# A minibinder for the aromatic surface of a Vibrio phosphoglycerate mutase

A protein surface that mixes aromatic rings with hydroxyl groups and exposed backbone poses a double problem. A binder must cover the rings with closely fitting nonpolar groups while replacing the hydrogen bonds that the polar atoms made with water. Here that problem was posed to a 75-residue minibinder by the 2,3-diphosphoglycerate-dependent phosphoglycerate mutase of an unclassified Vibrio. All structures and binding effects were model predictions, and experiments might show otherwise.

Target sequence: MLLIKKPFIFMRHGETQANQGNLFCGATDIPLNESGREQAIKARRVLKKLDISNLNVISSSMQRAQQTTQLALPDVNFVTNADLSERSWGEWEMTAITHSVSYFDTPPGGEPWSAFIHRVTQALNNILLANEFPLIVAHSGVYRVIQFHATGSPNGARVPNATPVRFWPEADSWQQQIVQE

Starting binder: MYTEIEMRRMLFLALSKFMDENGFKKYSELDDDDLDEFLRKFAEENGMSEEEREEAAKMFKELIKEFKNEEPVVN

Structure prediction before any mutation:
Amino acid sequence: MLLIKKPFIFMRHGETQANQGNLFCGATDIPLNESGREQAIKARRVLKKLDISNLNVISSSMQRAQQTTQLALPDVNFVTNADLSERSWGEWEMTAITHSVSYFDTPPGGEPWSAFIHRVTQALNNILLANEFPLIVAHSGVYRVIQFHATGSPNGARVPNATPVRFWPEADSWQQQIVQE
Amino acid sequence: MYTEIEMRRMLFLALSKFMDENGFKKYSELDDDDLDEFLRKFAEENGMSEEEREEAAKMFKELIKEFKNEEPVVN
């Protein structure tokens, strides 16, 4: 299943205690920490450059994504989508990330990467079919699914918390750019 | 027929499926015989010519090296 070639804006949720502590966190539904709330509020200035009155806003149903959306866009209604939830890490949830983990590894009780790609791609495509120019607020793993479609691998640079990224198709590939003030 | 990006996506998903079907939980559990069987199955399922099989094997080696050279902290 290919990602539908339509432009969109992506934003990773603000910092949580799990991010600060370098812990695996997917299905564990924790809130933003104070730094994450500040990041989301700062994103308002960047988002104003995008004429947000015309954007359809869709957030992951997880509270860290919803809180980021609420703080970054305090006067904008948004829809939630549970299939944009982060990859479940199973028994590794809330444990330390002490070394590299292969994308081909499946944590016990966790979500295989291929299954995660499938559900996220389906959710992204449903959003892209229904919305002219969506803003999608979700997770690091969802960004990795977009990278997988763009380059053939989820590997690559990390996306900063609460940082809007514009994606658009170009020829047979995808381009991305961090939105600048 | 396949672009580099398309072949990389196909190989990534096919390996993930192969591991799941054969009960592998970690990439480190696969030996050279397992990888040879994966590549044969991949080429057969996609109707690949001998030239395409060689290209897929080369891209697979490049793809796997990419993950071994990742930063110590991933995700």

The binder's helix 1 initially lay across target F104, W113, I117 and F148, while helix 3 met target P154 and N155. Each trial made substitutions in the best design so far and was compared with it.

## Helix 1 and the facing end of helix 3

Trial 1 combined R9N and L63M, and the predicted verdict was a greatly impaired binder. R9 had rested against target F148, H149 and G152, but the shorter asparagine reached only F148. M63 lost leucine's faint contact, and binder R8 lost its hydrogen bond to the target's T151 backbone. Reach at position 9 may have mattered.

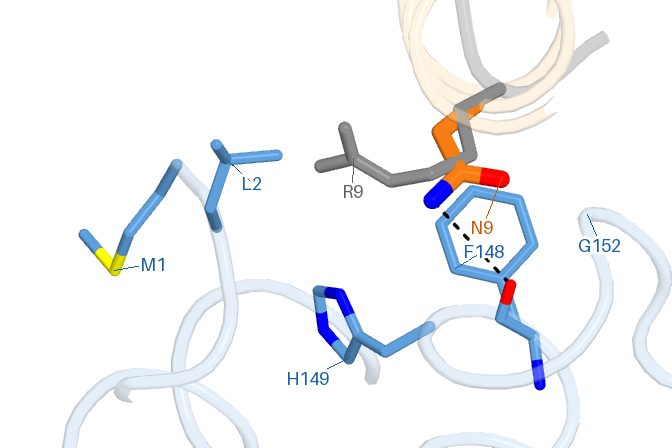
R9N near target F148, H149 and G152, with the old side chain gray, the new one orange and target residues blue. The close-ups each come from a single predicted structure, whose polar contacts are dashed; the description keeps to bonds found in a majority of the models.

In trial 2, F12Y and N75K made the modelled grip much looser. Phenylalanine's contacts with target Y103, W113 and I117 disappeared with tyrosine, whose hydroxyl may have suited this nonpolar patch poorly. K75 hydrogen-bonded to target N22 but brought a positive charge near target R158.

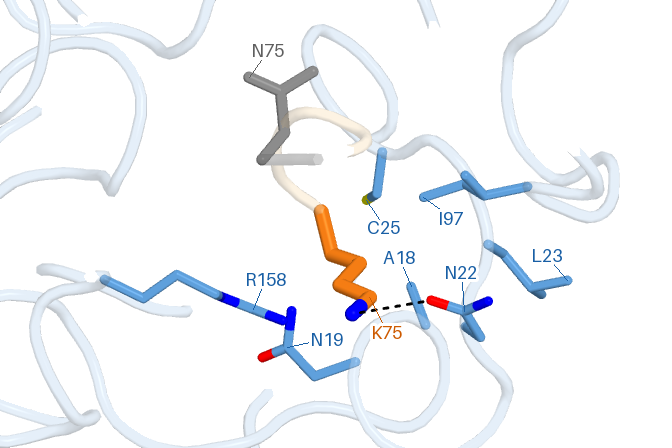
N75K near target N19, N22 and R158, with the old binder laid onto the new pose.

Taken together, I5V and L63Q in trial 3 appeared to disfavor predicted binding. Valine still lay against target T151, and position 63 remained peripheral. Binder F67 lost contact with target Y103, but the substituted residues themselves explained little.

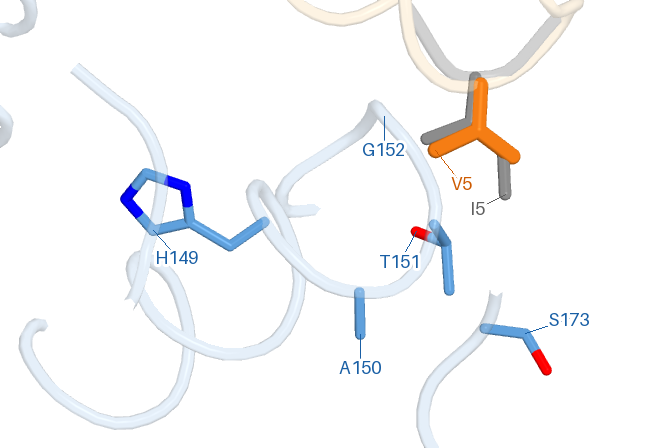
I5V near target A150, T151 and G152.

Trial 4, L13H with I64L, gave a binder predicted to be impaired. L13 had covered target I117 and F148, whereas the more polar histidine only grazed F148, probably leaving the patch less well covered. L64 lost a faint contact with target F104, and binder S16 lost its hydrogen bond to target S114.

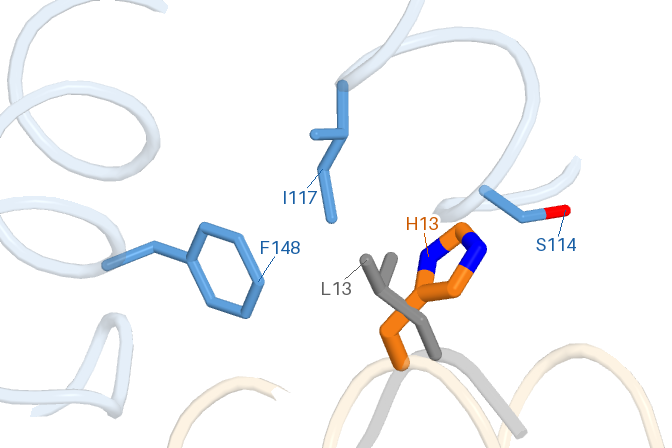
L13H near target S114, I117 and F148.

With L15Y and S16D in trial 5, the expected grip was far looser. L15 had leaned on target F104, and S16 had bonded to target S114. Added bulk or a buried charge could have disturbed these contacts, but the variant could not be placed reliably enough to tell.

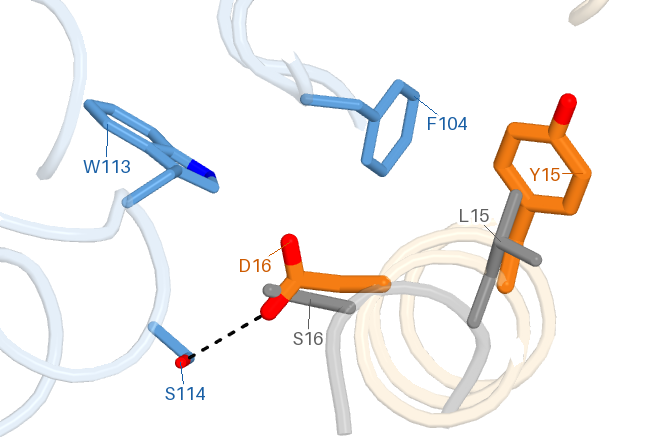
S16D and L15Y near target F104, W113 and S114.

## The middle of the interface and the flanking loops

In trial 6, D20E and V73A together appeared to favor binding in the model, and both were carried forward. D20 had lacked a lasting contact, whereas glutamate, one methylene longer, reached target P112 and hydrogen-bonded to S114. In the binder's tail, V73 had only brushed target R158, while alanine settled against S140 and R144, and neighboring P72 met target W89. Longer reach and a closer-lying tail were both plausible contributors.

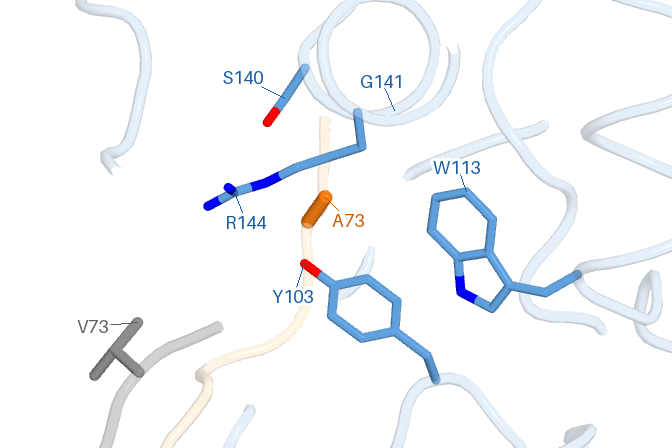
V73A near target Y103, S140 and R144, with the old binder laid onto the new pose.

For L13F with L15I, in trial 7, the computed verdict was severe impairment. F13 kept target S114 but lost I117 and F148, suggesting that hydrophobicity could not stand in for shape. I15 still touched target F104, while binder R8 lost its bond to the target's T151 backbone.

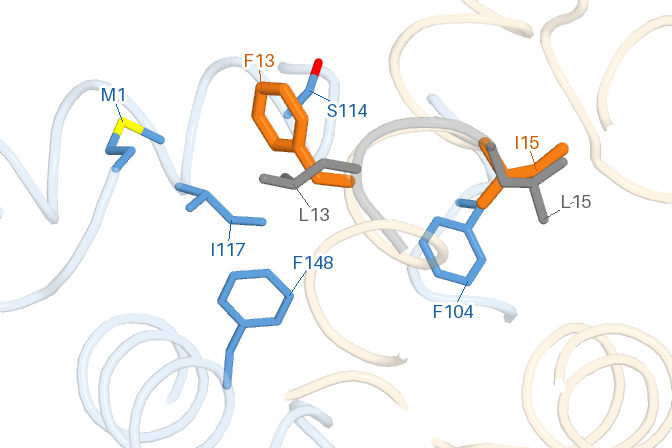
L13F and L15I near target F104, S114, I117 and F148.

Trial 8 introduced E20K and E66Q, and the predicted hold was much weaker. Lysine gave up glutamate's contacts with target P112 and S114, and binder L13 also left S114. Q66 turned faint contacts with target S153 and N155 into hydrogen bonds, so new bonds alone did not ensure a better design.

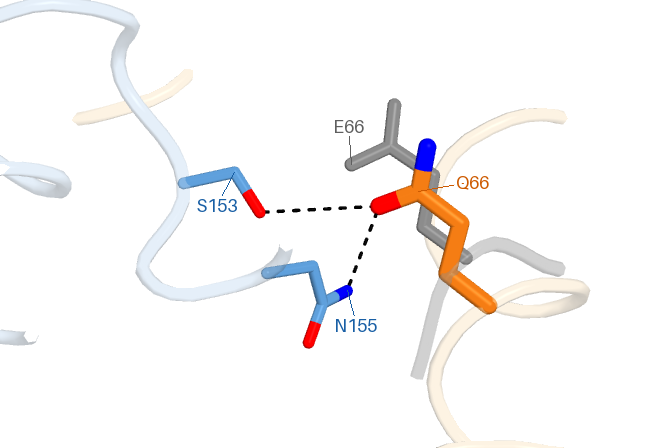
E66Q beside target S153 and N155.

As a pair, F12I and K26F in trial 9 appeared to favor modelled binding, and both joined the best design so far. I12 retained only target F104 and F148 from phenylalanine's broad footprint. K26 had touched only target D105, whereas F26 also lay against W92 and P107. Tryptophan and proline offer good surfaces for an aromatic ring, so this may explain the gain, though neither substitution was tested alone.

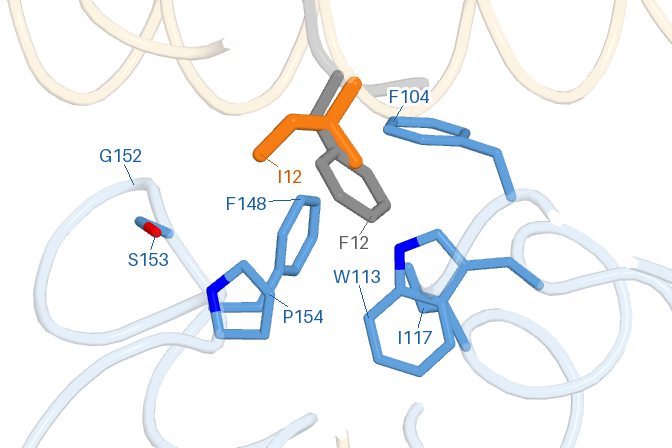
F12I near target F104, W113, I117 and F148.

## The helix ends and the start of the tail

Trial 10 paired I5L with R8K, and the prediction was an impaired binder. The new residues touched target T151 and G152, respectively, just as the old ones had. The contacts did not explain the decline.

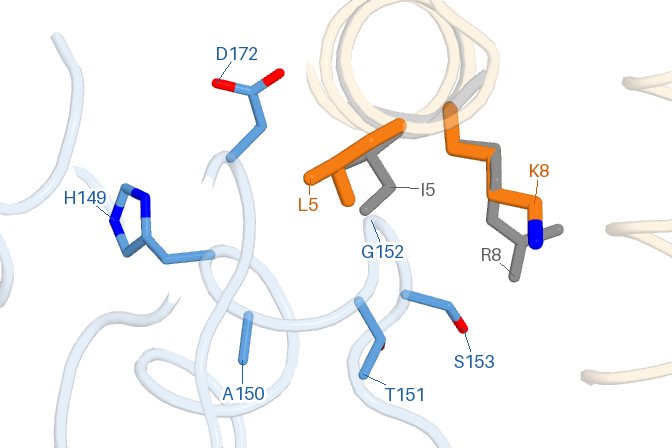
I5L and R8K near target T151 and G152.

In trial 11, M19V and P72S loosened the computed grip greatly. Methionine had lain against target F104, which the shorter valine scarcely reached. Proline had spanned target V101, S102 and Y103, while serine only skimmed V101. The binder's hydrogen bonds from S16 to target S114 and from K25 to target T106 also vanished. Lost nonpolar surface and a more flexible tail may both have contributed.

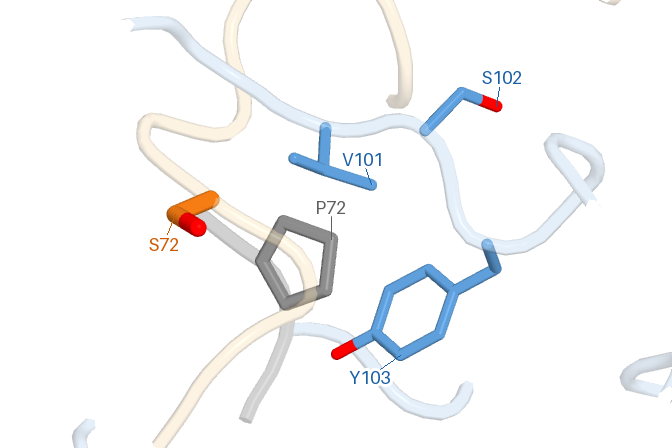
P72S beside target V101, S102 and Y103.

Together, F67L and E71P in trial 12 were predicted to favor binding, and both were kept. L67 retained target F104 and P154, released Y103 and N155, and gained W113, while binder I12 shifted from F104 to W113. P71 gave up glutamate's salt bridge with target R158 and hardly touched Y103. Nearby, binder E66 and E70 gained hydrogen bonds to target N155 and G156, respectively. Leucine may have fitted better, or proline may have stiffened the tail in a useful shape.

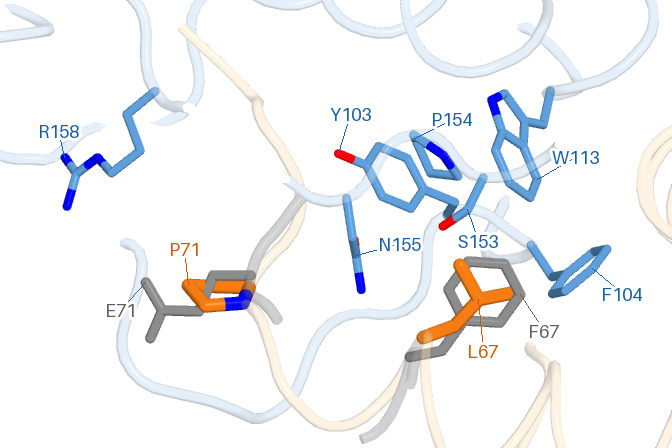
F67L and E71P near target F104, W113, P154 and R158.

## The tail tip and the patch around target W113

The modelled verdict on trial 13, L13Y with N75Y, was an impaired binder. Y13 lost target F148, as phenylalanine had. By now N75 was hydrogen-bonded to target N19 and the L23 backbone. Tyrosine lost those bonds and gained one to target R158, while its backbone stayed bonded to target R12 and S140. A compact amide seemed better suited to this polar niche.

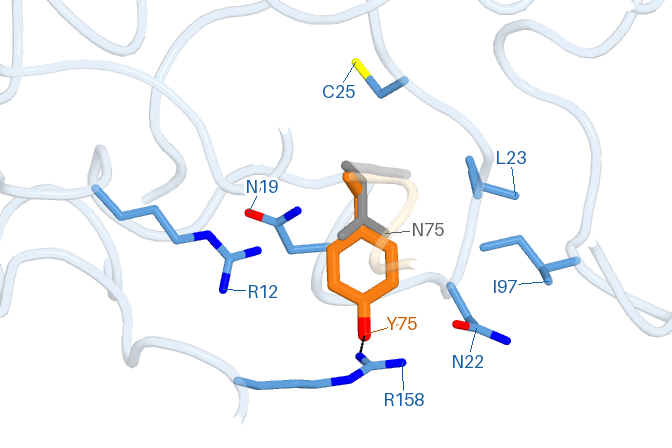
N75Y near target R12, N19, L23 and R158.

With I12V and F26T in trial 14, the expected grip was looser. V12 exchanged target W113 for F104, and binder L67 also left W113. T26 kept target D105 but lost W92 and P107, consistent with a useful role for the ring at this position.

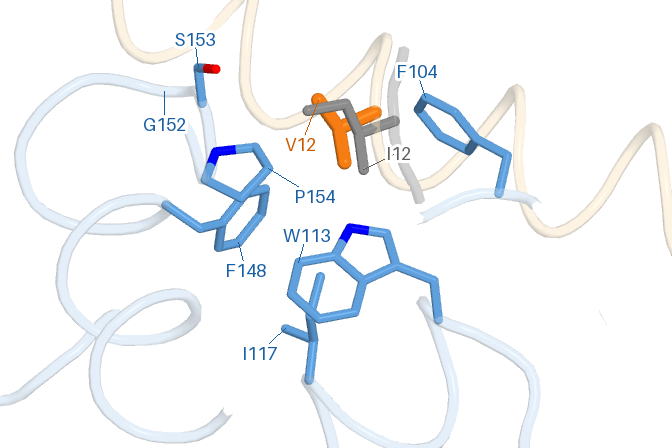
I12V near target F104, W113 and F148.

In trial 15, L13I and P72K jointly appeared to disfavor predicted binding. Isoleucine kept all of leucine's partners, pointing tentatively to position 72. Lysine lost target S102, although its backbone bonded to R158. Binder E70 and A73 lost their hydrogen bonds to target G156 and Y103, respectively, and L67 left W113.

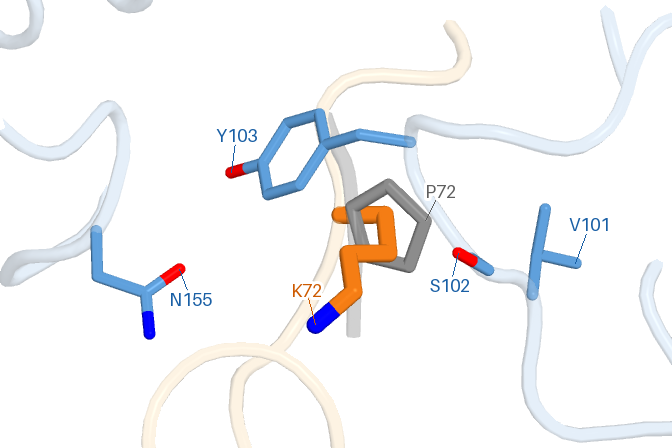
P72K near target V101, S102 and Y103.

Trial 16 combined E20Q and P72R, and the computed verdict was impairment. Q20 kept target P112 and hydrogen-bonded to S114. R72 reached target W89 and bonded to the S102 backbone, but lost V101 and approached the like-charged R87. Binder A73 lost its bond to target Y103, and both I12 and L67 left W113. As with serine and lysine, losing proline's rigid ring was a plausible cause.

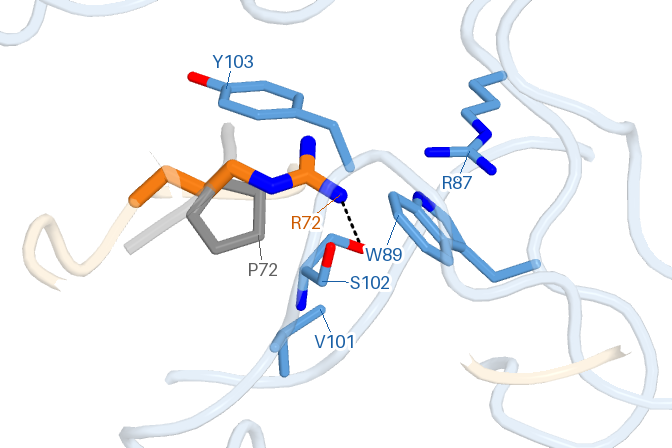
P72R near target R87, W89, S102 and Y103.

## The whole interface

The best design overall came from trial 12 and carried F12I, D20E, K26F, F67L, E71P and V73A. Its predicted binding was far better than that of the starting design, and its interface was modelled with confidence.

Final binder: MYTEIEMRRMLILALSKFMEENGFKFYSELDDDDLDEFLRKFAEENGMSEEEREEAAKMFKELIKELKNEPPAVN

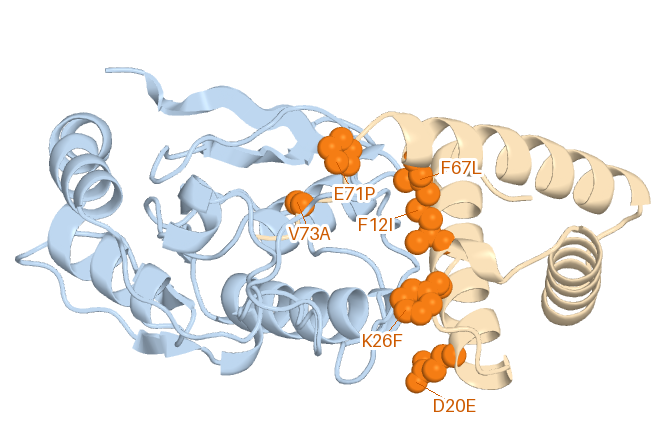
The final complex, with the target pale blue, the binder pale orange and side chains that differ from the start shown as orange spheres.

Because substitutions came in pairs, preferences at single positions remained inferences. The predictions favored a core of aliphatic binder side chains against the target's rings: I12 and L67 at W113, L13 at I117 and F148, and L15 and M19 at F104. Around that core they favored a long R9 reaching target H149, a small S16 bonding to S114, E20 reaching P112 and an aromatic F26 against W92 and P107. In the tail they favored prolines at 71 and 72, a small A73, and N75 bonding to target N19 and L23.

The predictions argued against rings at binder position 13, tyrosine or valine at 12, shortening 9, 19 or 26, lysine at 20, replacing P72, and positive charges near the target's arginines. Designs that covered the nonpolar patches and kept the tail's backbone hydrogen bonds were generally favored over those that traded them for new polar contacts at the edges.